# A helical minibinder for a ribosome hibernation promoting factor

The starting design is a 94-residue, five-helix minibinder that lies across both helices and strands of its target, the ribosome hibernation promoting factor from Armatimonadota.

Target sequence: MEVRRQKMEVLVRNAEGNVSEKDREYAAKKLGRLSRYFNQAQRVEMVHREERDGHRVEITVFADGLTIRGEEHDSNLRAAIDHVSDKLENRLKRLKERMRKHVRRRGGELPPALAEGEEEAEEVAEVRVKERKQFLLKPMTIEEAALQMEMLGHPFFVFKNRDTNAIEVLYKRKDGHYGLLQPEP

Starting design: SLFRRLKEYYADEYEEDATEDERDILTLYYASSALMGAVAEALEEGDFAYARRLLRLIERLAEEGEEEGLEGARIFVENSPGYENFAALLAFLS

Predicted structure:
Amino acid sequence: MEVRRQKMEVLVRNAEGNVSEKDREYAAKKLGRLSRYFNQAQRVEMVHREERDGHRVEITVFADGLTIRGEEHDSNLRAAIDHVSDKLENRLKRLKERMRKHVRRRGGELPPALAEGEEEAEEVAEVRVKERKQFLLKPMTIEEAALQMEMLGHPFFVFKNRDTNAIEVLYKRKDGHYGLLQPEP
Amino acid sequence: SLFRRLKEYYADEYEEDATEDERDILTLYYASSALMGAVAEALEEGDFAYARRLLRLIERLAEEGEEEGLEGARIFVENSPGYENFAALLAFLS
Repeated sequence: MEVRRQKMEVLVRNAEGNVSEKDREYAAKKLGRLSRYFNQAQRVEMVHREERDGHRVEITVFADGLTIRGEEHDSNLRAAIDHVSDKLENRLKRLKERMRKHVRRRGGELPPALAEGEEEAEEVAEVRVKERKQFLLKPMTIEEAALQMEMLGHPFFVFKNRDTNAIEVLYKRKDGHYGLLQPEP
Repeated sequence: SLFRRLKEYYADEYEEDATEDERDILTLYYASSALMGAVAEALEEGDFAYARRLLRLIERLAEEGEEEGLEGARIFVENSPGYENFAALLAFLS
């Protein structure tokens, strides 16, 4: 079961011709369902062009920093919208499946380009604050942190330990058990 | 660029009909996933300097992705579940 994250803004534009208010509402409802595939849905833009033999619909989805586009032509405007929406949904399903299979199969393999030693020399000693971000570390138990870590699918999790009142790091060991980093008083 | 080298490294992971944007997205996702796993191994071994370097590479990949035309690579990384963990871990390890 997929949890809905937020409403996606749907913008409908006419390059040529008109789209009725009822058809705009249809597009908004149909395309809004694509938000279930994203953590942060931003917007969907639909560009409609009425042609001699029907309607051409181009839909561009902007979400999670991604841009995904599809186009269809149909004599019926709502059919064109349905076809593009279904095409985009199928592409999104396949993309997420590729991500999932890769992590399951190869998620721990570090490409050689990322392990090269020249990058070590450039990181040494220079501290610059280009951006400050504030975040809230919710107090929780180790058991709660482990649950959050498993739900996120990350191999480590930083939290404020409710019992020690300290910032600690939970991580996944190679043997499948958890490790815990605790600061010294 | 590091981003382009990673695209070549992962070339056989893409579908033949994958768009360029899909290849870029997958490359960023695959590399970030590999880096997160390497961070956990570094933490287990107590190599905190290496863990810090790995975390900074994730930010660098996002920057290079945008420089090479993947609009929103920085937003993609920042909206990934657990991004707050990257910043917190960097602070913890400093």

Binder helix 1 rests against target P111 and L114, and the acidic loop after it meets target R94, R98 and R105. Helix 2 runs past target L95 and M99 to a hydrophobic strand surface around target F156 and L181, which it shares with helix 5.

All structures and outcomes here are computed predictions about the interface, untested by experiment. Each variant is made from, and compared with, the best design so far. Residues belong to the binder unless marked as the target's.

## Along helices 1 and 2

What does L6->G/E45->K do in helices 1 and 2?

Prediction: The variant scores below the start and is dropped. L6 sits against target P111 and L114, whereas glycine only grazes the latter. K45 loses a faint contact with target K174, and the binder shifts. Losing leucine's hydrophobic bulk plausibly loosens helix 1.

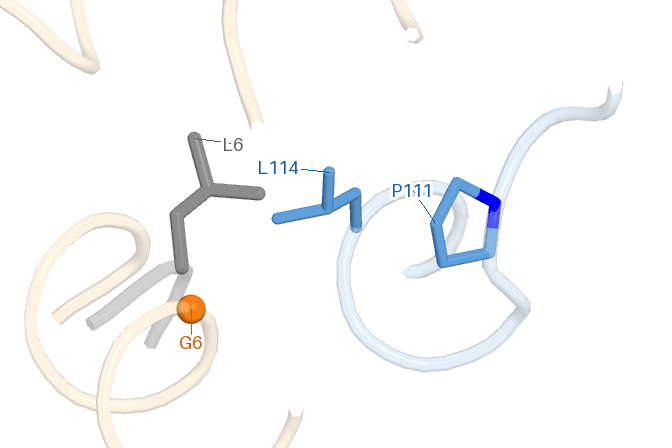
L6->G beside target P111 and L114, with the old side chain gray, the new one orange and target residues blue. Here and below, any dashes link polar atoms that lie close in one sampled model; some don't hold up in repeat predictions, and the text doesn't count them.

How does G37->E/F86->S fare in helices 2 and 5?

Prediction: It scores above the start, and both mutations carry forward. E37 leans on target P155, which glycine hardly reaches, while position 86 still just brushes target F156. Replacing glycine may also steady the helix, though either mutation could be responsible.

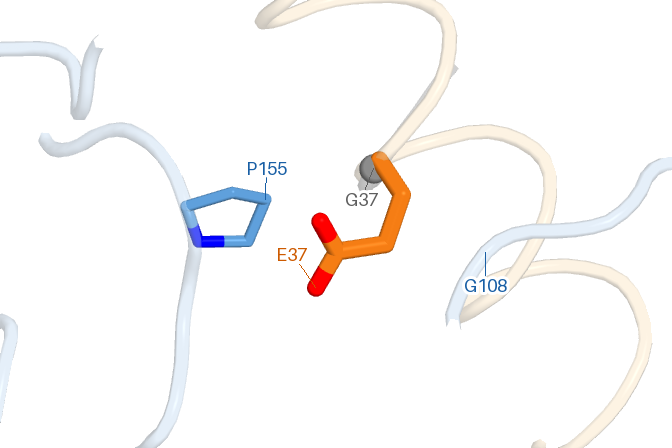
G37->E near target G108 and P155.

What about D17->E/L43->A, in the acidic loop and helix 2?

Prediction: It scores far below the best design so far. D17 pairs with target R94, and L43 fits against target Y171 and L181. The variant cannot be placed reliably, so a hydrophobic gap or a misaligned salt bridge can only be inferred.

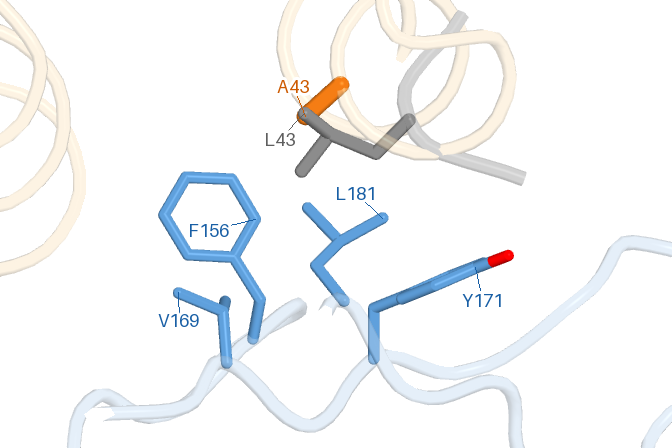
L43->A with target F156, V169, Y171 and L181.

What comes of L35->Y/E71->Y in helices 2 and 4?

Prediction: The pair is predicted to be harmless, but brings no gain and is not kept. Position 35 trades target L110 and L114 for target P111 and a hydrogen bond to the backbone of target P112. Y71 meets target T67. As the binder shifts, losses along helix 1 may offset these gains.

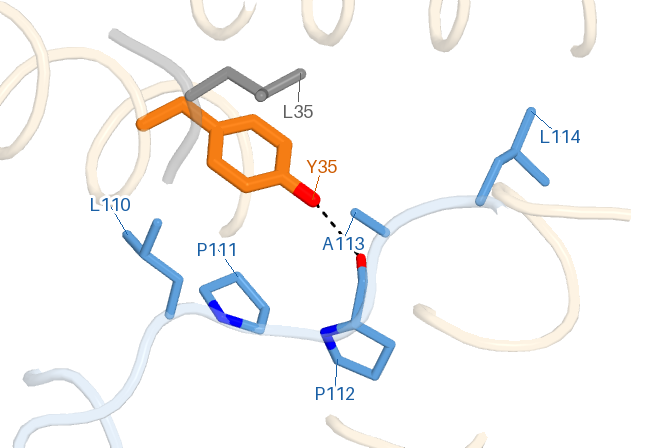
L35->Y beside target L110 through L114.

How does E22->D/R53->K compare, in helices 2 and 3?

Prediction: It scores about level and is set aside. D22 preserves the salt bridge to target R91 and adds contact with target L95, while position 53 moves from target E122 to target G117. Both charges are conserved, which may explain the tolerance.

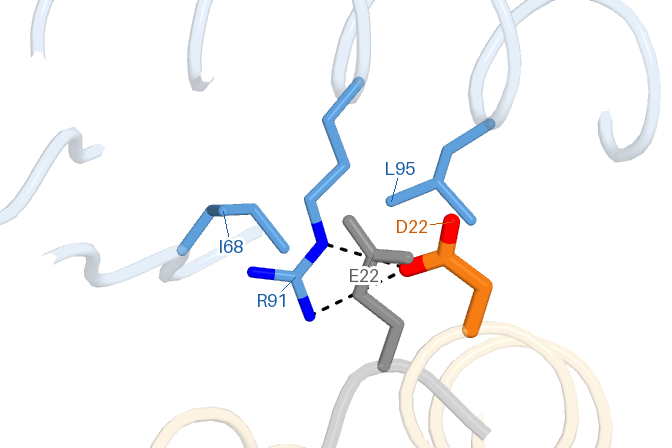
E22->D with target I68, R91 and L95.

What happens with A34->M/L43->A, both in helix 2?

Prediction: It is predicted to be very harmful. M34 reaches target V103, R105 and P111 in a shifted pose, but A43 lets go of target Y171 and L181. Two large drops sharing L43->A suggest that alanine is too small for this patch.

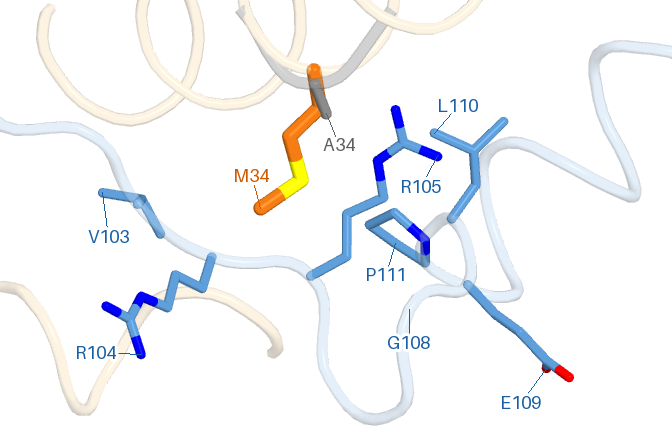
A34->M near target V103, R105 and P111.

What does D17->H/L43->F do?

Prediction: It scores far below the best design so far. No dependable arrangement of the complex emerges. Histidine removes the negative charge facing target R94, and phenylalanine, although hydrophobic, may be the wrong shape for leucine's place against target Y171 and L181.

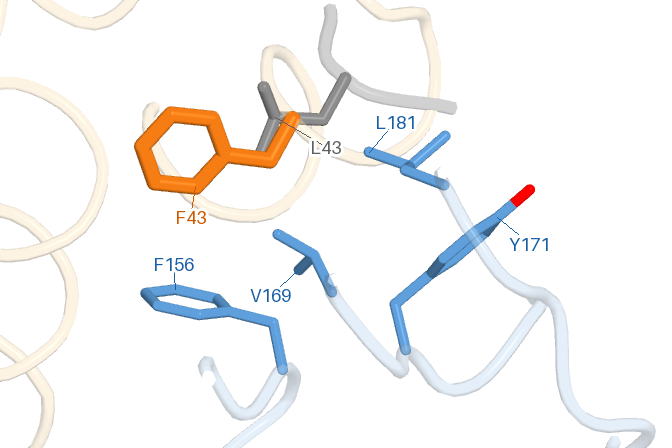
L43->F with target F156, V169, Y171 and L181.

And E15->D/V39->A, shortening side chains in the loop and helix 2?

Prediction: This is predicted to be harmless, though it is not carried forward. D15 forms salt bridges with both target R94 and R98, while A39 retains little of valine's contact with target F156. The effects may cancel, or both may be small.

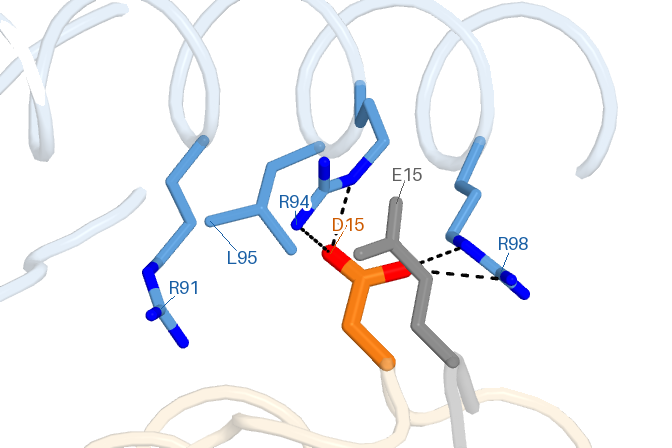
E15->D among target R91, R94, L95 and R98.

## Around the terminal helices

How does L89->I/F92->K fare in helix 5?

Prediction: It is predicted to be very harmful. L89 covers target F156, V158 and V169, and F92 covers target I167, V169, L181 and P183. The variant's placement is uncertain. Burying lysine among these nonpolar residues is probably costly, and isoleucine's branching may add to the cost.

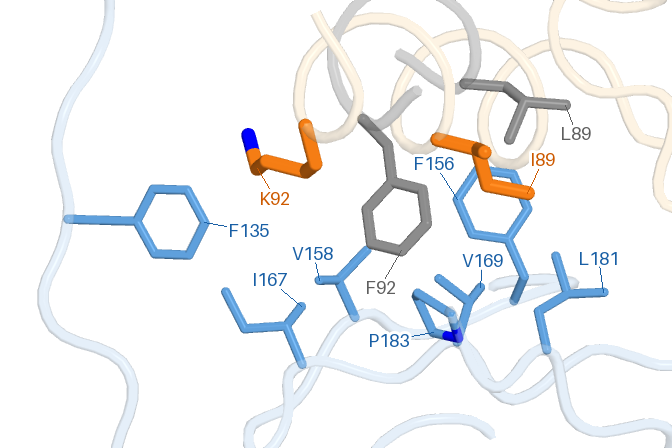
L89->I/F92->K with target F156, V158, I167, V169 and L181.

What follows from Y9->L/Y14->F, in helix 1 and the next loop?

Prediction: The pair is predicted to be helpful and is kept. Position 9 leaves target R106, P111 and P112 for target H102 and A113, and F14 settles against target L95. The binder shifts, bringing Y10 onto target L95 and M99. The less polar side chains may favor this seating on the target helix's hydrophobic face.

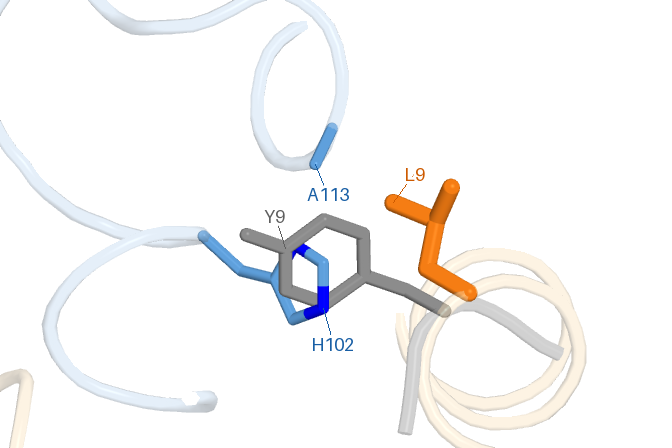
Y9->L with target H102 and A113, the old binder laid onto the new pose.

What about N85->V/F92->Y in helix 5?

Prediction: It scores far below the new best design so far. The modelled complex is unreliable. Valine cannot reproduce the N85 side chain's hydrogen bond to the backbone of target V158, and tyrosine brings a hydroxyl to a nonpolar patch. Either could explain the drop.

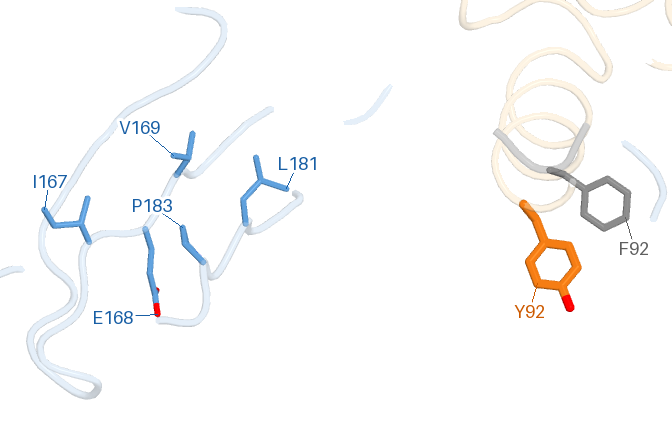
F92->Y near target I167, V169, L181 and P183.

How does R60->M/L89->D compare, in helices 3 and 5?

Prediction: It is predicted to be very harmful. The binder has no clear seat on the target. Methionine cannot keep R60's salt bridge to target E120, and aspartate puts a charge where leucine meets target F156, V158 and V169, probably a poor match.

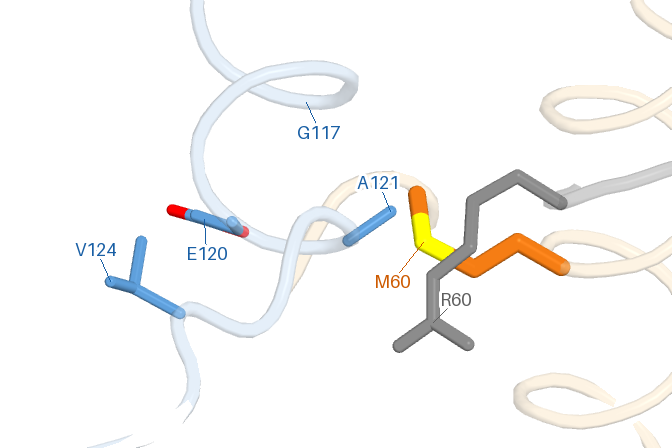
R60->M near target E120 and A121.

## The central helices and the interface rim

What does L26->I/L54->M do in helices 2 and 3?

Prediction: It scores below the best design so far. Position 26 moves from target L66 to target I68 and L95, while position 54 still only skims target L110. Y10 and N79 lose hydrogen bonds to the target, suggesting that the repacking disturbs other sites.

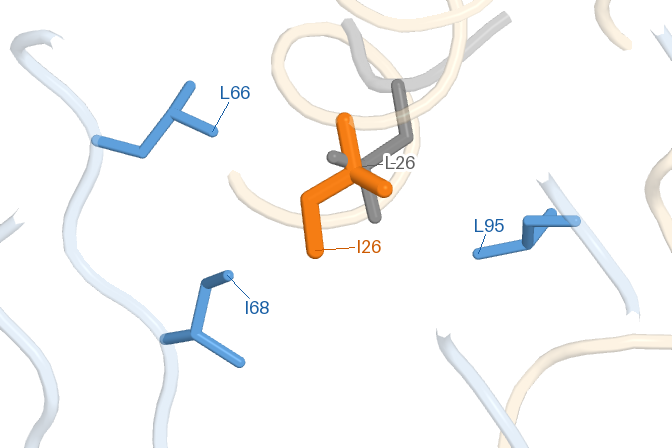
L26->I with target L66, I68 and L95.

What happens with Y29->L/L55->G in the same helices?

Prediction: The pair is predicted to be very harmful. Y29 hydrogen-bonds to target D64 and the backbone of target N39, which a leucine side chain cannot do. L55 scarcely reaches the target, so glycine there may instead weaken the binder's fold. The new contacts are too uncertain to read.

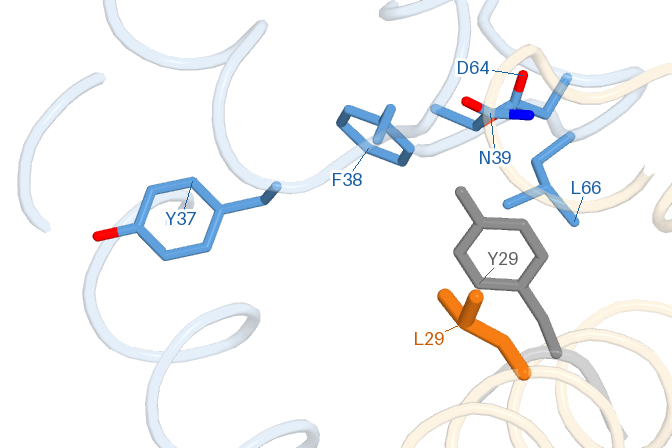
Y29->L near target N39, D64 and L66, the variant laid onto the earlier design's pose.

And Y50->R/S80->D, in helix 3 and the loop before helix 5?

Prediction: It scores far below the best design so far. Y50 lies against target R105 and L110, where arginine might meet charge repulsion. S80 only brushes target N39. Without a trustworthy pose, the cause remains open.

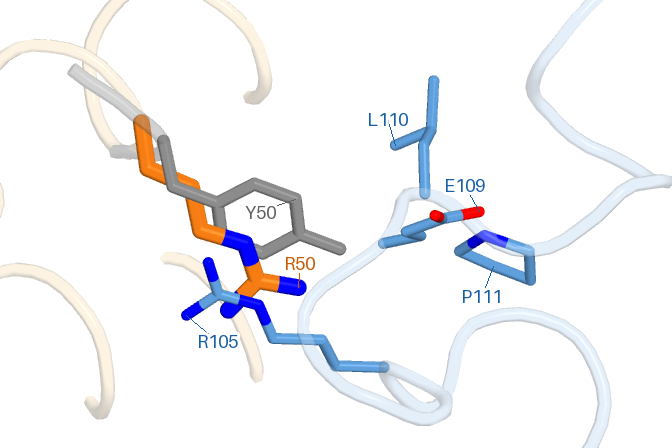
Y50->R near target R105 and L110, the variant laid onto the earlier design's pose.

How does L43->D/R53->L fare in helices 2 and 3?

Prediction: It is predicted to be very harmful. No convincing complex forms in the model. Leucine forfeits R53's salt bridge to target E118, and aspartate seems ill suited to target Y171 and L181, consistent with the other L43 replacements.

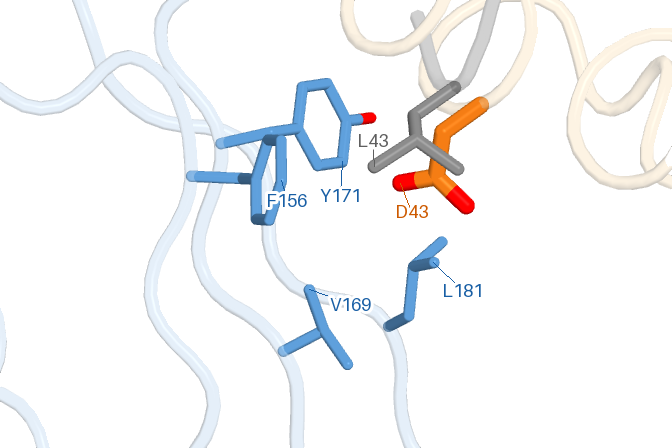
L43->D near target Y171 and L181, the variant laid onto the earlier design's pose.

What comes of L70->T/A87->R, in a loop and helix 5?

Prediction: It scores above the best design so far and is kept. Neither position touches the target steadily, before or after. Elsewhere, L9 gains target M99 and M36 gains target H154, while F14 loses target L95. The contacts do not clearly explain the improvement.

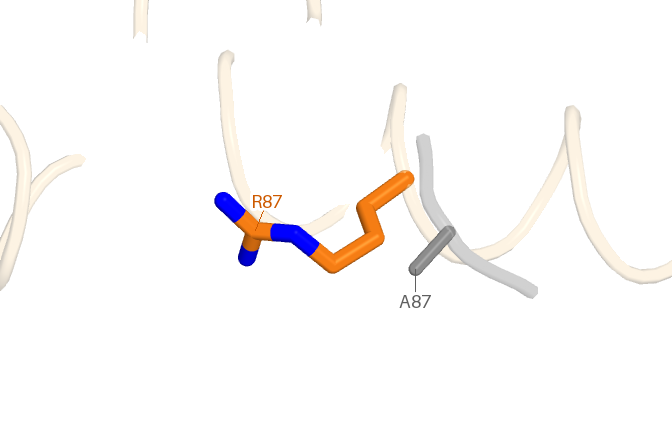
A87->R, with no target residue close enough to be drawn.

What does Y29->F/Y50->R do in helices 2 and 3?

Prediction: It is predicted to be harmful and is dropped. Lacking the hydroxyl, F29 loses the hydrogen bond to target D64 and lies against target M99. R50 leaves target R105 and L110 for a salt bridge with target E118. The binder shifts, and the new contacts apparently fail to make up for the old.

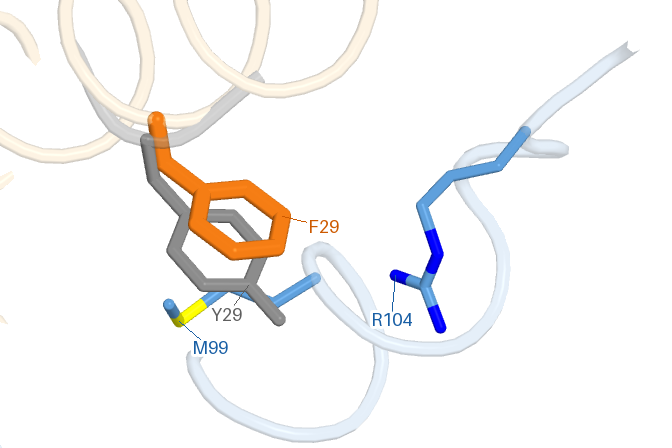
Y29->F with target M99 and R104, the old binder laid onto the new pose.

## The whole interface

The best design overall carries Y9->L/Y14->F/G37->E/L70->T/F86->S/A87->R. It scores far above the start, and its interface is predicted with confidence.

Final design: SLFRRLKELYADEFEEDATEDERDILTLYYASSALMEAVAEALEEGDFAYARRLLRLIERLAEEGEEEGTEGARIFVENSPGYENSRALLAFLS

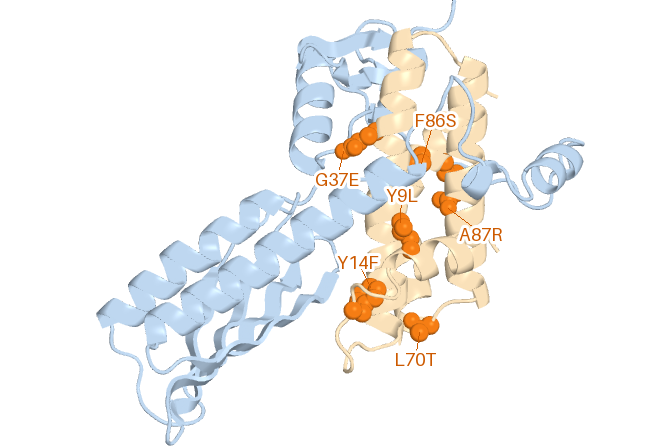
The final complex, with the target pale blue, the binder pale orange and side chains that differ from the start as orange spheres.

The predictions favor hydrophobic cover for the target's strands: L43 against target Y171 and L181, L89 against target F156, V158 and V169, and F92 against target I167, V169 and L181. Every variant altering one of these scores far lower, although each carries two mutations.

Along the target's helix, they favor L9 and Y10 around target M99, with acidic residues nearby: D12 pairs with target R98, E13 with target R94 and R98, and E37 with target R100. They also favor keeping tyrosine at position 29, for its hydrogen bond to target D64, and at position 50, against target R105 and L110.

Swapping glutamate for aspartate at positions 15 and 22 appears tolerated. The predictions argue against introducing glycine into helices, adding charged or polar groups over the hydrophobic strands, or changing the size of L43.